Scientist: The target is the ribosomal protein S18 acetylase RimI-like enzyme from Bacillales.

Target sequence: MSTIETRLSLGVDAQQLVDIDNSGIWNDSNAPVELAGKTAEEYALQNPPGTQIVATKDGFVCGYVGFRAPTPLPSNQHVTQLDIGVHPDYQGFGVGRKLIEAAKAYAAEQGKHKLSLRVMATNTKAIAFYQSCGFIEQGRLIDEFYVGGRYVDDIMMYVLL

Starting minibinder sequence: ESRMAKAAAGYKKQLGSLEKKSKKSPEAQKAFAEFKKALAELEEMIKNGADEDSLLAQMHRLTELNEEILQ

Modelled complex:
């Protein structure tokens, strides 16, 4: 029986959330910047409580999805951009899908029209996963990042609510 | 399921563009041939009600082939 639950983030989640980013899930194939190395205090300042949905399994925070506006423009506020991380020990339990489902529901409740995300072309596993969740490629930024000694495209994906 | 069928249709829409881009090298042509085969397999798997883990693995393979063609 699945015990994966989702809820809005709380201040007490900060240490477990930063532990996910420090767990080794981020590398040259999936992140264009260094995401590891933050303290819980730094993480909480950058990700205030309520700005993420967290997934818990048996009471432990095992994944997150964050929300942000793609631009500050009033005409763009119907779109939310997502980012997602799942602790490596909890991969294979459907955590990512639960987080996407919760993000869709929450964004719809907030009156959003569209979810978007960006994913490096080298992160083929994530691309396939997002496609399985209904995301569609809307654009591709050619050679957008230089990372790991190579140029990497950045793919923009979306789903309408 | 309907999400997987939509994904398969998306891959089918890319066939013309990928074929054109595959002509840049023999390696890309081989990857395109494999992409077409993998897509046909995905469509058959969806029709036959394959489990989600199998469908996701096939989609991952299609995504790898797509990126191989574009390199």
């Amino acid at each position: 029986m699945s015990t994966i639950e989702t809820r809005l983030s709380l201040g007490v989640d900060a240490q477990q959330l930063v532990d996910i980013d420090n767990s080794g899930i981020w590398n040259d194939s999936n992140a264009p910047v260094e995401l590891a190395g933050k303290t819980a205090e730094e993480y909480a300042l950058q990700n205030p409580p309520g700005t993420q949905i967290v997934a818990t399994k048996d009471g432990f925070v095992c994944g997150y999805v964050g929300f942000r506006a793609p631009t500050p423009l009033p005409s763009n506020q119907h779109v939310t951009q997502l980012d997602i991380g799942v602790h490596p020990d909890y991969q294979g339990f459907g955590v990512g899908r639960k987080l996407i489902e919760a993000a869709k529901a929450y964004a719809a409740e907030q009156g959003k029209h569209k979810l978007s995300l960006r994913v490096m072309a080298t992160n083929t596993k994530a691309i396939a996963f997002y496609q399985s969740c209904g995301f569609i490629e809307q654009g591709r930024l050619i050679d957008e990042f230089y990372v790991g000694g190579r140029y990497v495209d950045d793919i923009m994906m979306y789903v309408l609510l | 399921e309907s999400r997987m069928a939509k994904a398969a249709a998306g891959y089918k829409k890319q066939l013309g563009s990928l074929e054109k881009k595959s002509k840049k090298s023999p390696e890309a042509q081989k990857a395109f041939a494999e992409f077409k085969k993998a897509l046909a397999e995905l469509e058959e798997m969806i029709k036959n009600g394959a489990d989600e883990d199998s469908l996701l693995a096939q989609m991952h393979r299609l995504t790898e082939l797509n990126e191989e063609i574009l390199q």

Colleague: All structures and effects on binding here are computed predictions, not measurements.

Scientist: Briefly, what does E67A in the binder do to binding?

Colleague: It greatly impairs predicted binding. E67, on binder helix 3, forms a salt bridge with the target's R140. Alanine has neither the charge nor the reach for that, which may be why the variant has no reliable placement on the target. The starting design remains the incumbent, our best so far.

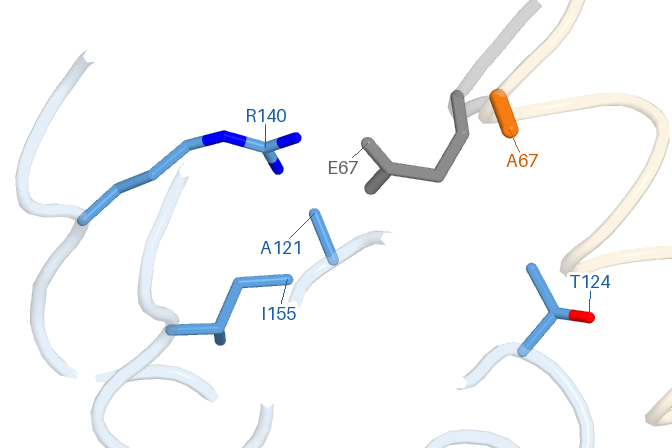
E67A near target A121, T124, R140 and I155, with the old side chain gray, the new one orange and target residues blue. Each close-up shows one of several predicted models, with close polar atoms joined by dashes; the text counts only contacts that most of the models share.

Scientist: Say whether T63V raises binding.

Colleague: It does, in the prediction. On helix 3, threonine lies against target T124 and I127 and hydrogen-bonds to Q131. Valine gives up that bond, keeps the packing and adds target A128. A nonpolar side chain of much the same size seems to suit this helical patch better. T63V is carried forward.

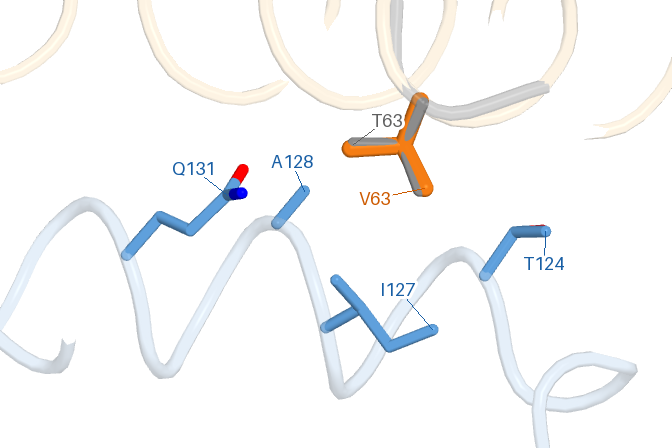
T63V with target T124, I127, A128 and Q131.

Scientist: What's the likely effect of L70K?

Colleague: Likely no real change. L70, near the end of helix 3, only grazes target R140. Lysine puts a positive charge near that arginine, but perhaps is flexible enough to limit the repulsion. The incumbent keeps L70.

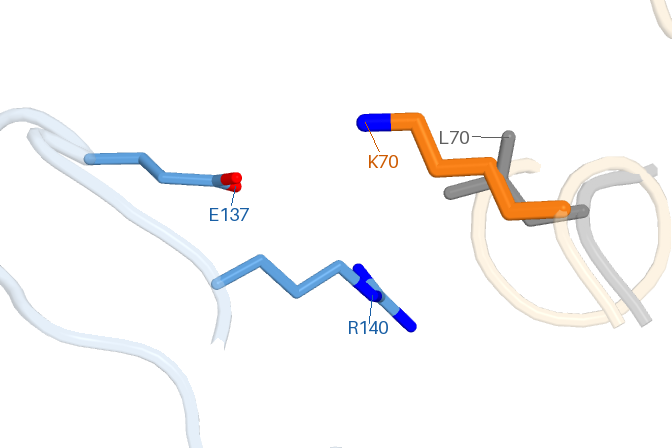
L70K with target E137 and R140.

Scientist: And Y11L, in brief?

Colleague: No appreciable effect on predicted binding. Y11, on helix 1, rests against target Q131 and hydrogen-bonds to it, whereas leucine hardly reaches it. Those tyrosine contacts apparently contribute little. With nothing gained, Y11 stays.

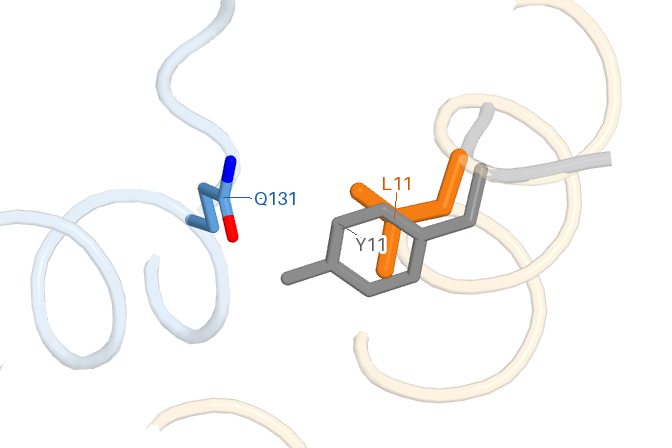
Y11L with target Q131.

Scientist: Does E64N raise binding?

Colleague: It doesn't; predicted binding is flat. Both side chains sit against target T124 from helix 3, and asparagine adds a hydrogen bond to it. Such a bond may merely replace one with water, bringing little net benefit. The replacement is not kept.

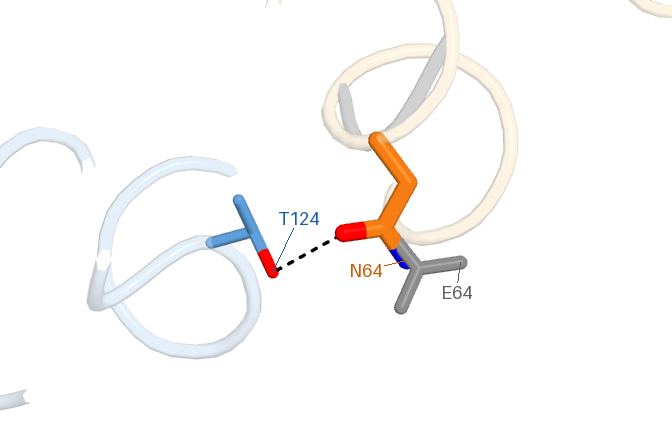
E64N with target T124.

Scientist: What should we expect from V63K?

Colleague: Likely a large loss in binding. Valine nestles against target T124, I127 and A128, but with lysine no dependable complex emerges. A long, charged side chain is probably hard to accommodate in that close, largely nonpolar contact. V63 stays.

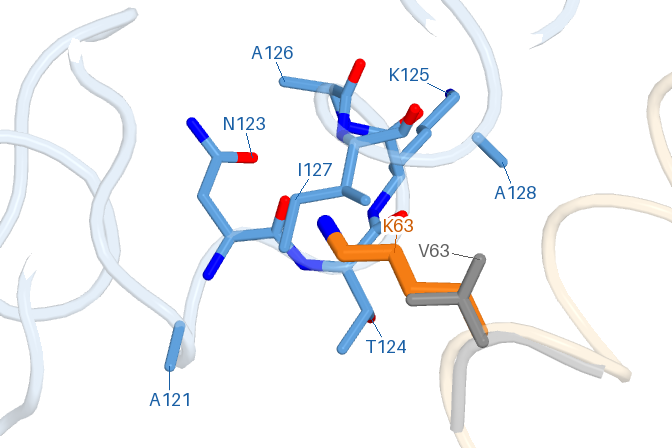
V63K laid onto the incumbent's pose, with target residues including T124, K125, I127 and A128.

Scientist: Briefly, how does E52N affect binding?

Colleague: It impairs predicted binding. E52, early in helix 3, makes a salt bridge with target R97, which neutral asparagine only brushes. The lost attraction may contribute, though one replacement cannot show that the bridge itself is needed. The incumbent retains E52.

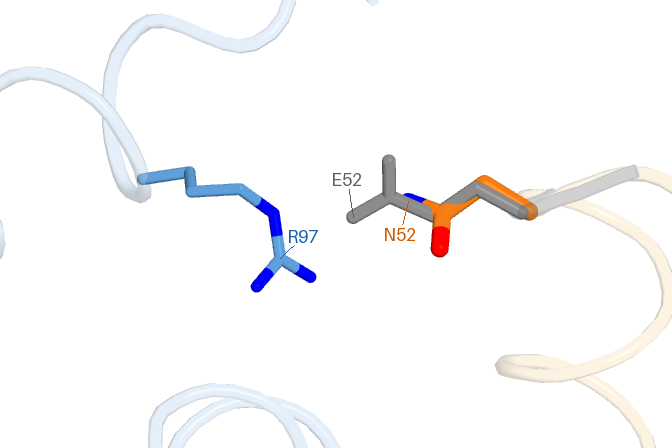
E52N with target R97.

Scientist: Say whether V63E raises binding.

Colleague: It doesn't; it lowers predicted binding sharply. Valine's fit against target T124, I127 and A128 gives way to an uncertain placement of the binder. Since both charges fare badly here, I infer that the trouble is burying a longer, charged side chain of either sign. We keep valine.

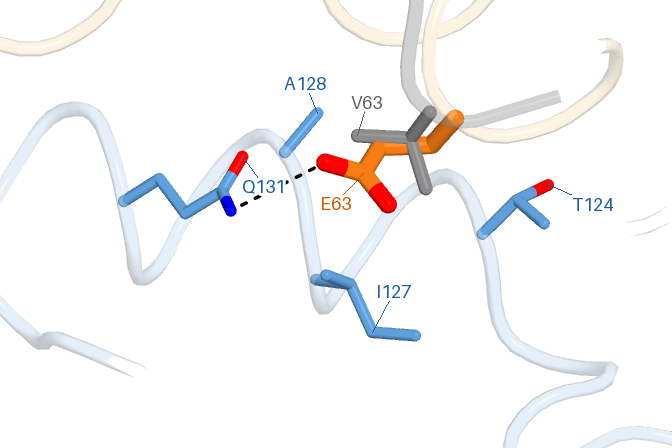
V63E with target T124, I127, A128 and Q131.

Scientist: What's the likely effect of V63I?

Colleague: Likely a large loss in binding. Isoleucine meets the same target residues as valine, T124, I127 and A128, so the contacts alone don't explain it. Its extra carbon may be too much for a tight space. The incumbent is unchanged.

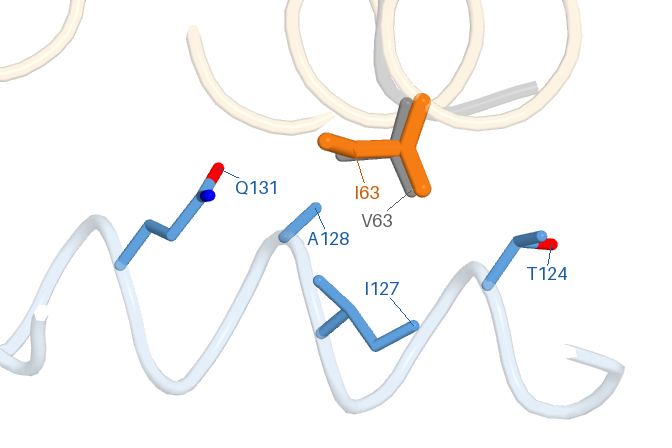
V63I with target T124, I127, A128 and Q131.

Scientist: The next step is H60D. What happens to binding?

Colleague: It is predicted to suffer badly. H60, on helix 3, lies against target T124 and K125, hydrogen-bonding to T124 and to the backbone of K125. With aspartate, the binder finds no convincing position. The short carboxylate presumably cannot reproduce the ring's combination of packing and hydrogen bonds. H60 stays.

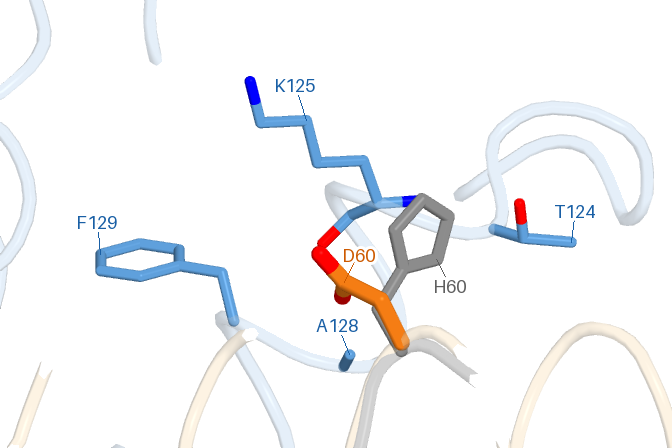
H60D laid onto the incumbent's pose, with target T124, K125, A128 and F129.

Scientist: Does M59N raise binding?

Colleague: It doesn't; computed binding falls steeply. Methionine extends from helix 3 across target Q131 and S132, while the asparagine variant cannot be placed with confidence. A shorter, polar side chain probably fails to cover that stretch of target helix. The incumbent keeps M59.

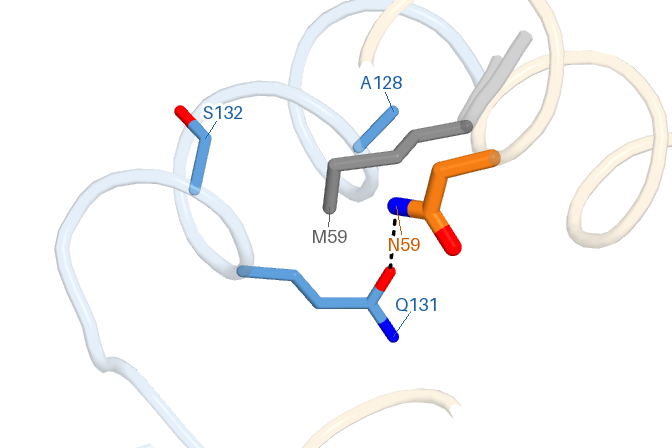
M59N with target A128, Q131 and S132.

Scientist: What is R3P likely to do?

Colleague: Likely bring a gain in binding. R3, at the start of helix 1, touches target S132 and C133 and hydrogen-bonds to the S132 backbone, but its charge sits near target R97. Proline loses the bond, keeps the packing and adds target G134. Relief from repulsion may help, as may the added contact, and proline is often tolerated in a helix's first turn. R3P joins T63V in the incumbent.

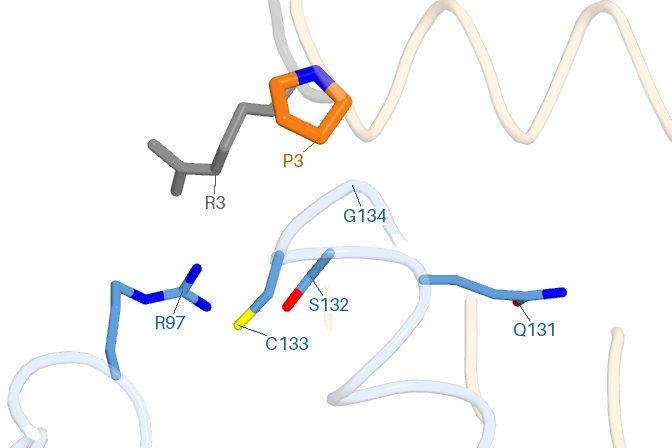
R3P with target R97, Q131, S132, C133 and G134.

Scientist: Briefly, E67Q and binding?

Colleague: It impairs predicted binding. Glutamine settles against target A121 instead of pairing with R140. Elsewhere, binder P3 loses contact with target C133, and binder E52 loses its bridge to target R97. Glutamine is about the size of glutamate, so the charge seems to matter, perhaps for seating the whole binder. E67 stays.

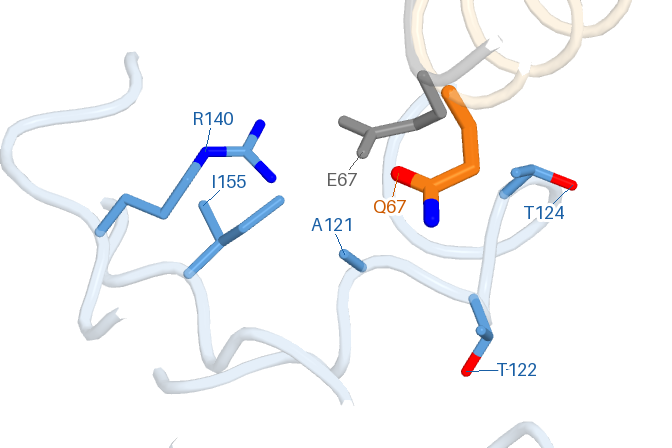
E67Q with target A121, T122, T124, R140 and I155.

Scientist: Say whether L56H raises binding.

Colleague: It doesn't; it lowers modelled binding. Leucine, on helix 3, covers target A128. Histidine instead touches target S132 and hydrogen-bonds to R97, while binder M59 picks up target A128 and binder P3 loses target C133. The new contacts apparently don't make up for leucine's nonpolar fit, and L56 is retained.

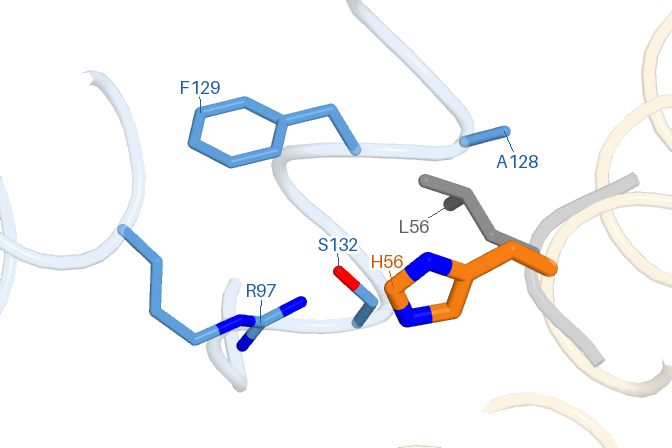
L56H with target R97, A128, F129 and S132.

Scientist: What's the likely effect of K30A?

Colleague: Likely no real change. Position 30 is on binder helix 2, and neither lysine nor alanine makes lasting contact with the target there. The incumbent stays as it is.

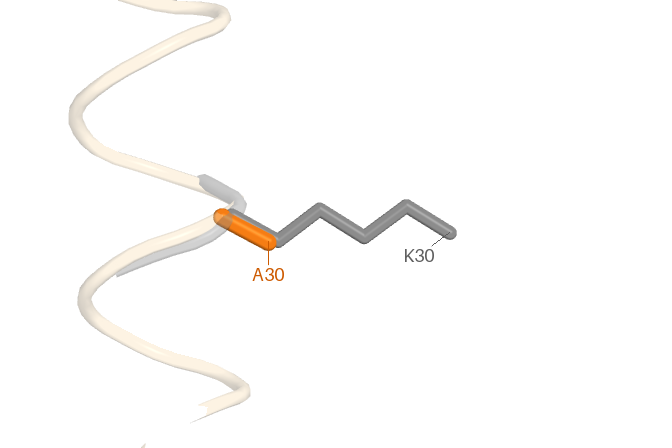
K30A, with no target residue close enough to be drawn.

Scientist: In brief, what does N66K do?

Colleague: It improves predicted binding. Asparagine, on helix 3, only skims target R140, whereas lysine forms a salt bridge with E137 on a target strand. That pairing seems to outweigh both the nearby positive charge of R140 and the loss of binder P3's contact with target C133. N66K is carried forward with R3P and T63V.

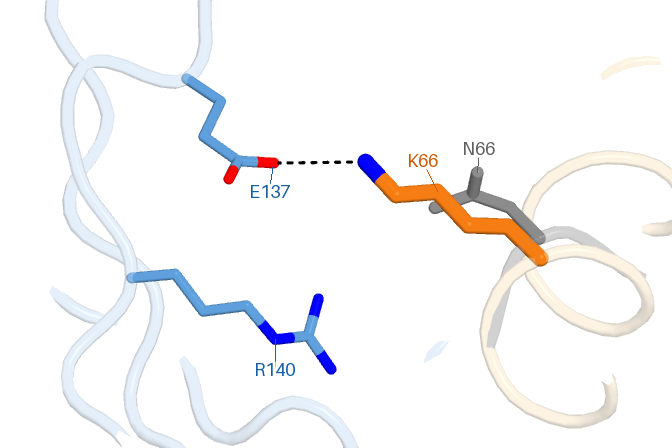
N66K with target E137 and R140.

Scientist: Does E67V raise binding?

Colleague: It doesn't; predicted binding drops a long way. The salt bridge to target R140 disappears, leaving only glancing contact with target A121 and T124. A short nonpolar side chain appears to offer no substitute for the charge pair. We keep E67.

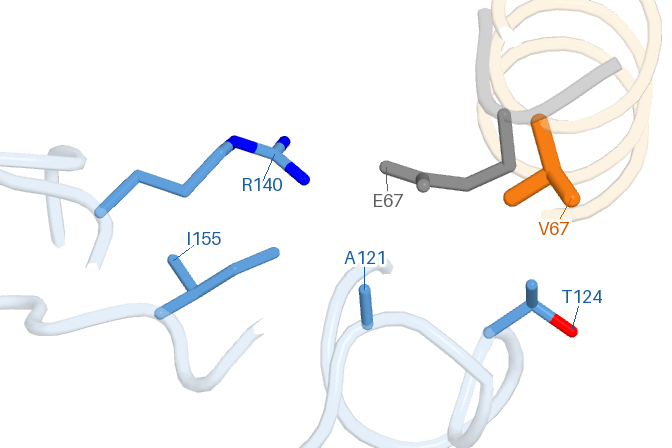
E67V with target A121, T124, R140 and I155.

Scientist: What should we expect from E67A, this time on the present incumbent?

Colleague: Likely a large loss in binding, as in the first step. Alanine gives up the bridge to target R140 and has no persistent contact of its own. The replacements adopted since then don't appear to make glutamate dispensable, and it stays.

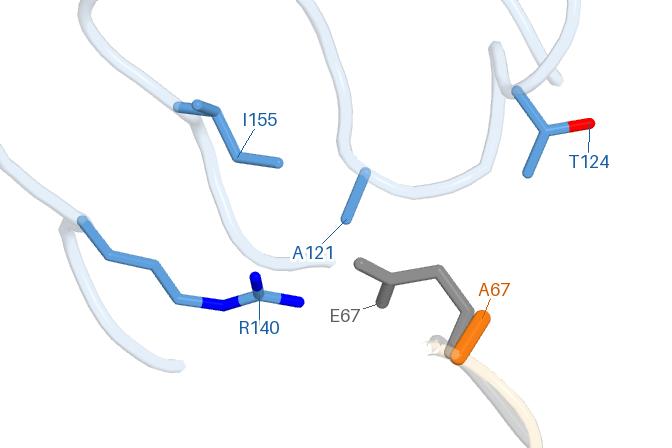
E67A with target A121, T124, R140 and I155.

Scientist: Briefly, how does E52P affect binding?

Colleague: No real effect is predicted. Proline abandons the salt bridge with target R97 and makes no sustained contact, so that bridge seems optional in this design. The contacts don't explain why asparagine was costly and proline isn't, though the two were made on different incumbents. E52 is retained.

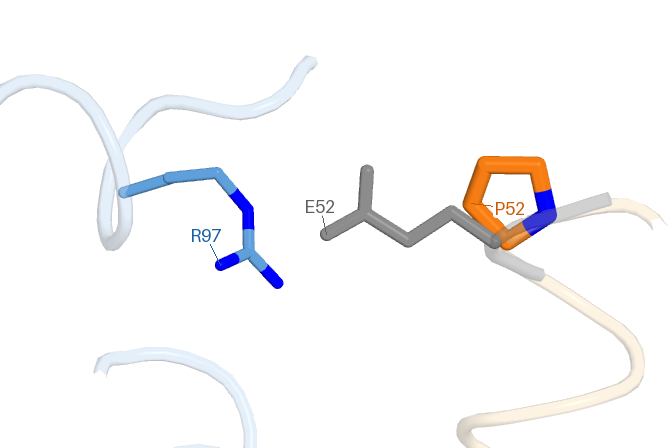
E52P with target R97.

Scientist: Which design is best overall?

Colleague: The one carrying R3P, T63V and N66K. Its predicted binding is far better than the starting design's, and its interface is modelled with confidence.

Final sequence: ESPMAKAAAGYKKQLGSLEKKSKKSPEAQKAFAEFKKALAELEEMIKNGADEDSLLAQMHRLVELKEEILQ

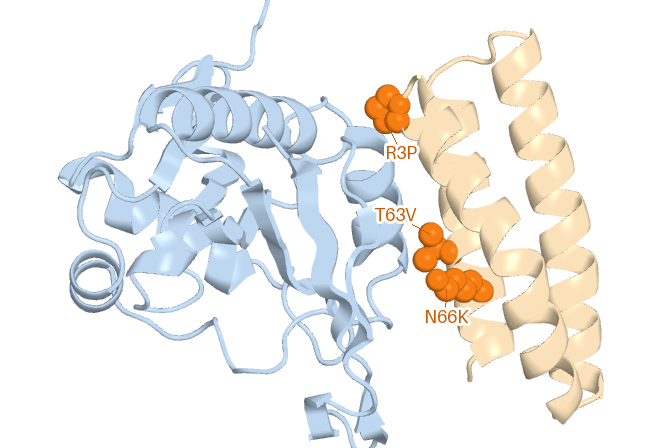
The whole final complex, with the target pale blue, the binder pale orange and side chains that differ from the start as orange spheres.

Scientist: So what does this target want from a binder?

Colleague: The predictions favor an interface carried mainly by binder helix 3, laid against the target helix around T124 to S132. They favor compact, nonpolar valine at binder position 63, hydrophobic leucine and methionine at 56 and 59 over target A128 and Q131, and histidine at 60 to pack and hydrogen-bond at target T124 and K125. Beside that patch they favor complementary charges, with binder K66 facing target E137 and, especially, binder E67 facing target R140. On helix 1, proline is preferred to arginine at position 3, near target S132 and R97.

Scientist: And what should a binder avoid?

Colleague: The predictions disfavor removing the negative charge at binder position 67, or putting a charged side chain or even isoleucine at 63. They also go against histidine at 56, aspartate at 60 and asparagine at 52 or 59. The replacements tried at 11, 30, 64 and 70 make little difference, as does proline at 52. An added hydrogen bond alone is no assurance of a predicted gain here; close fit and well-placed charges appear to count for more.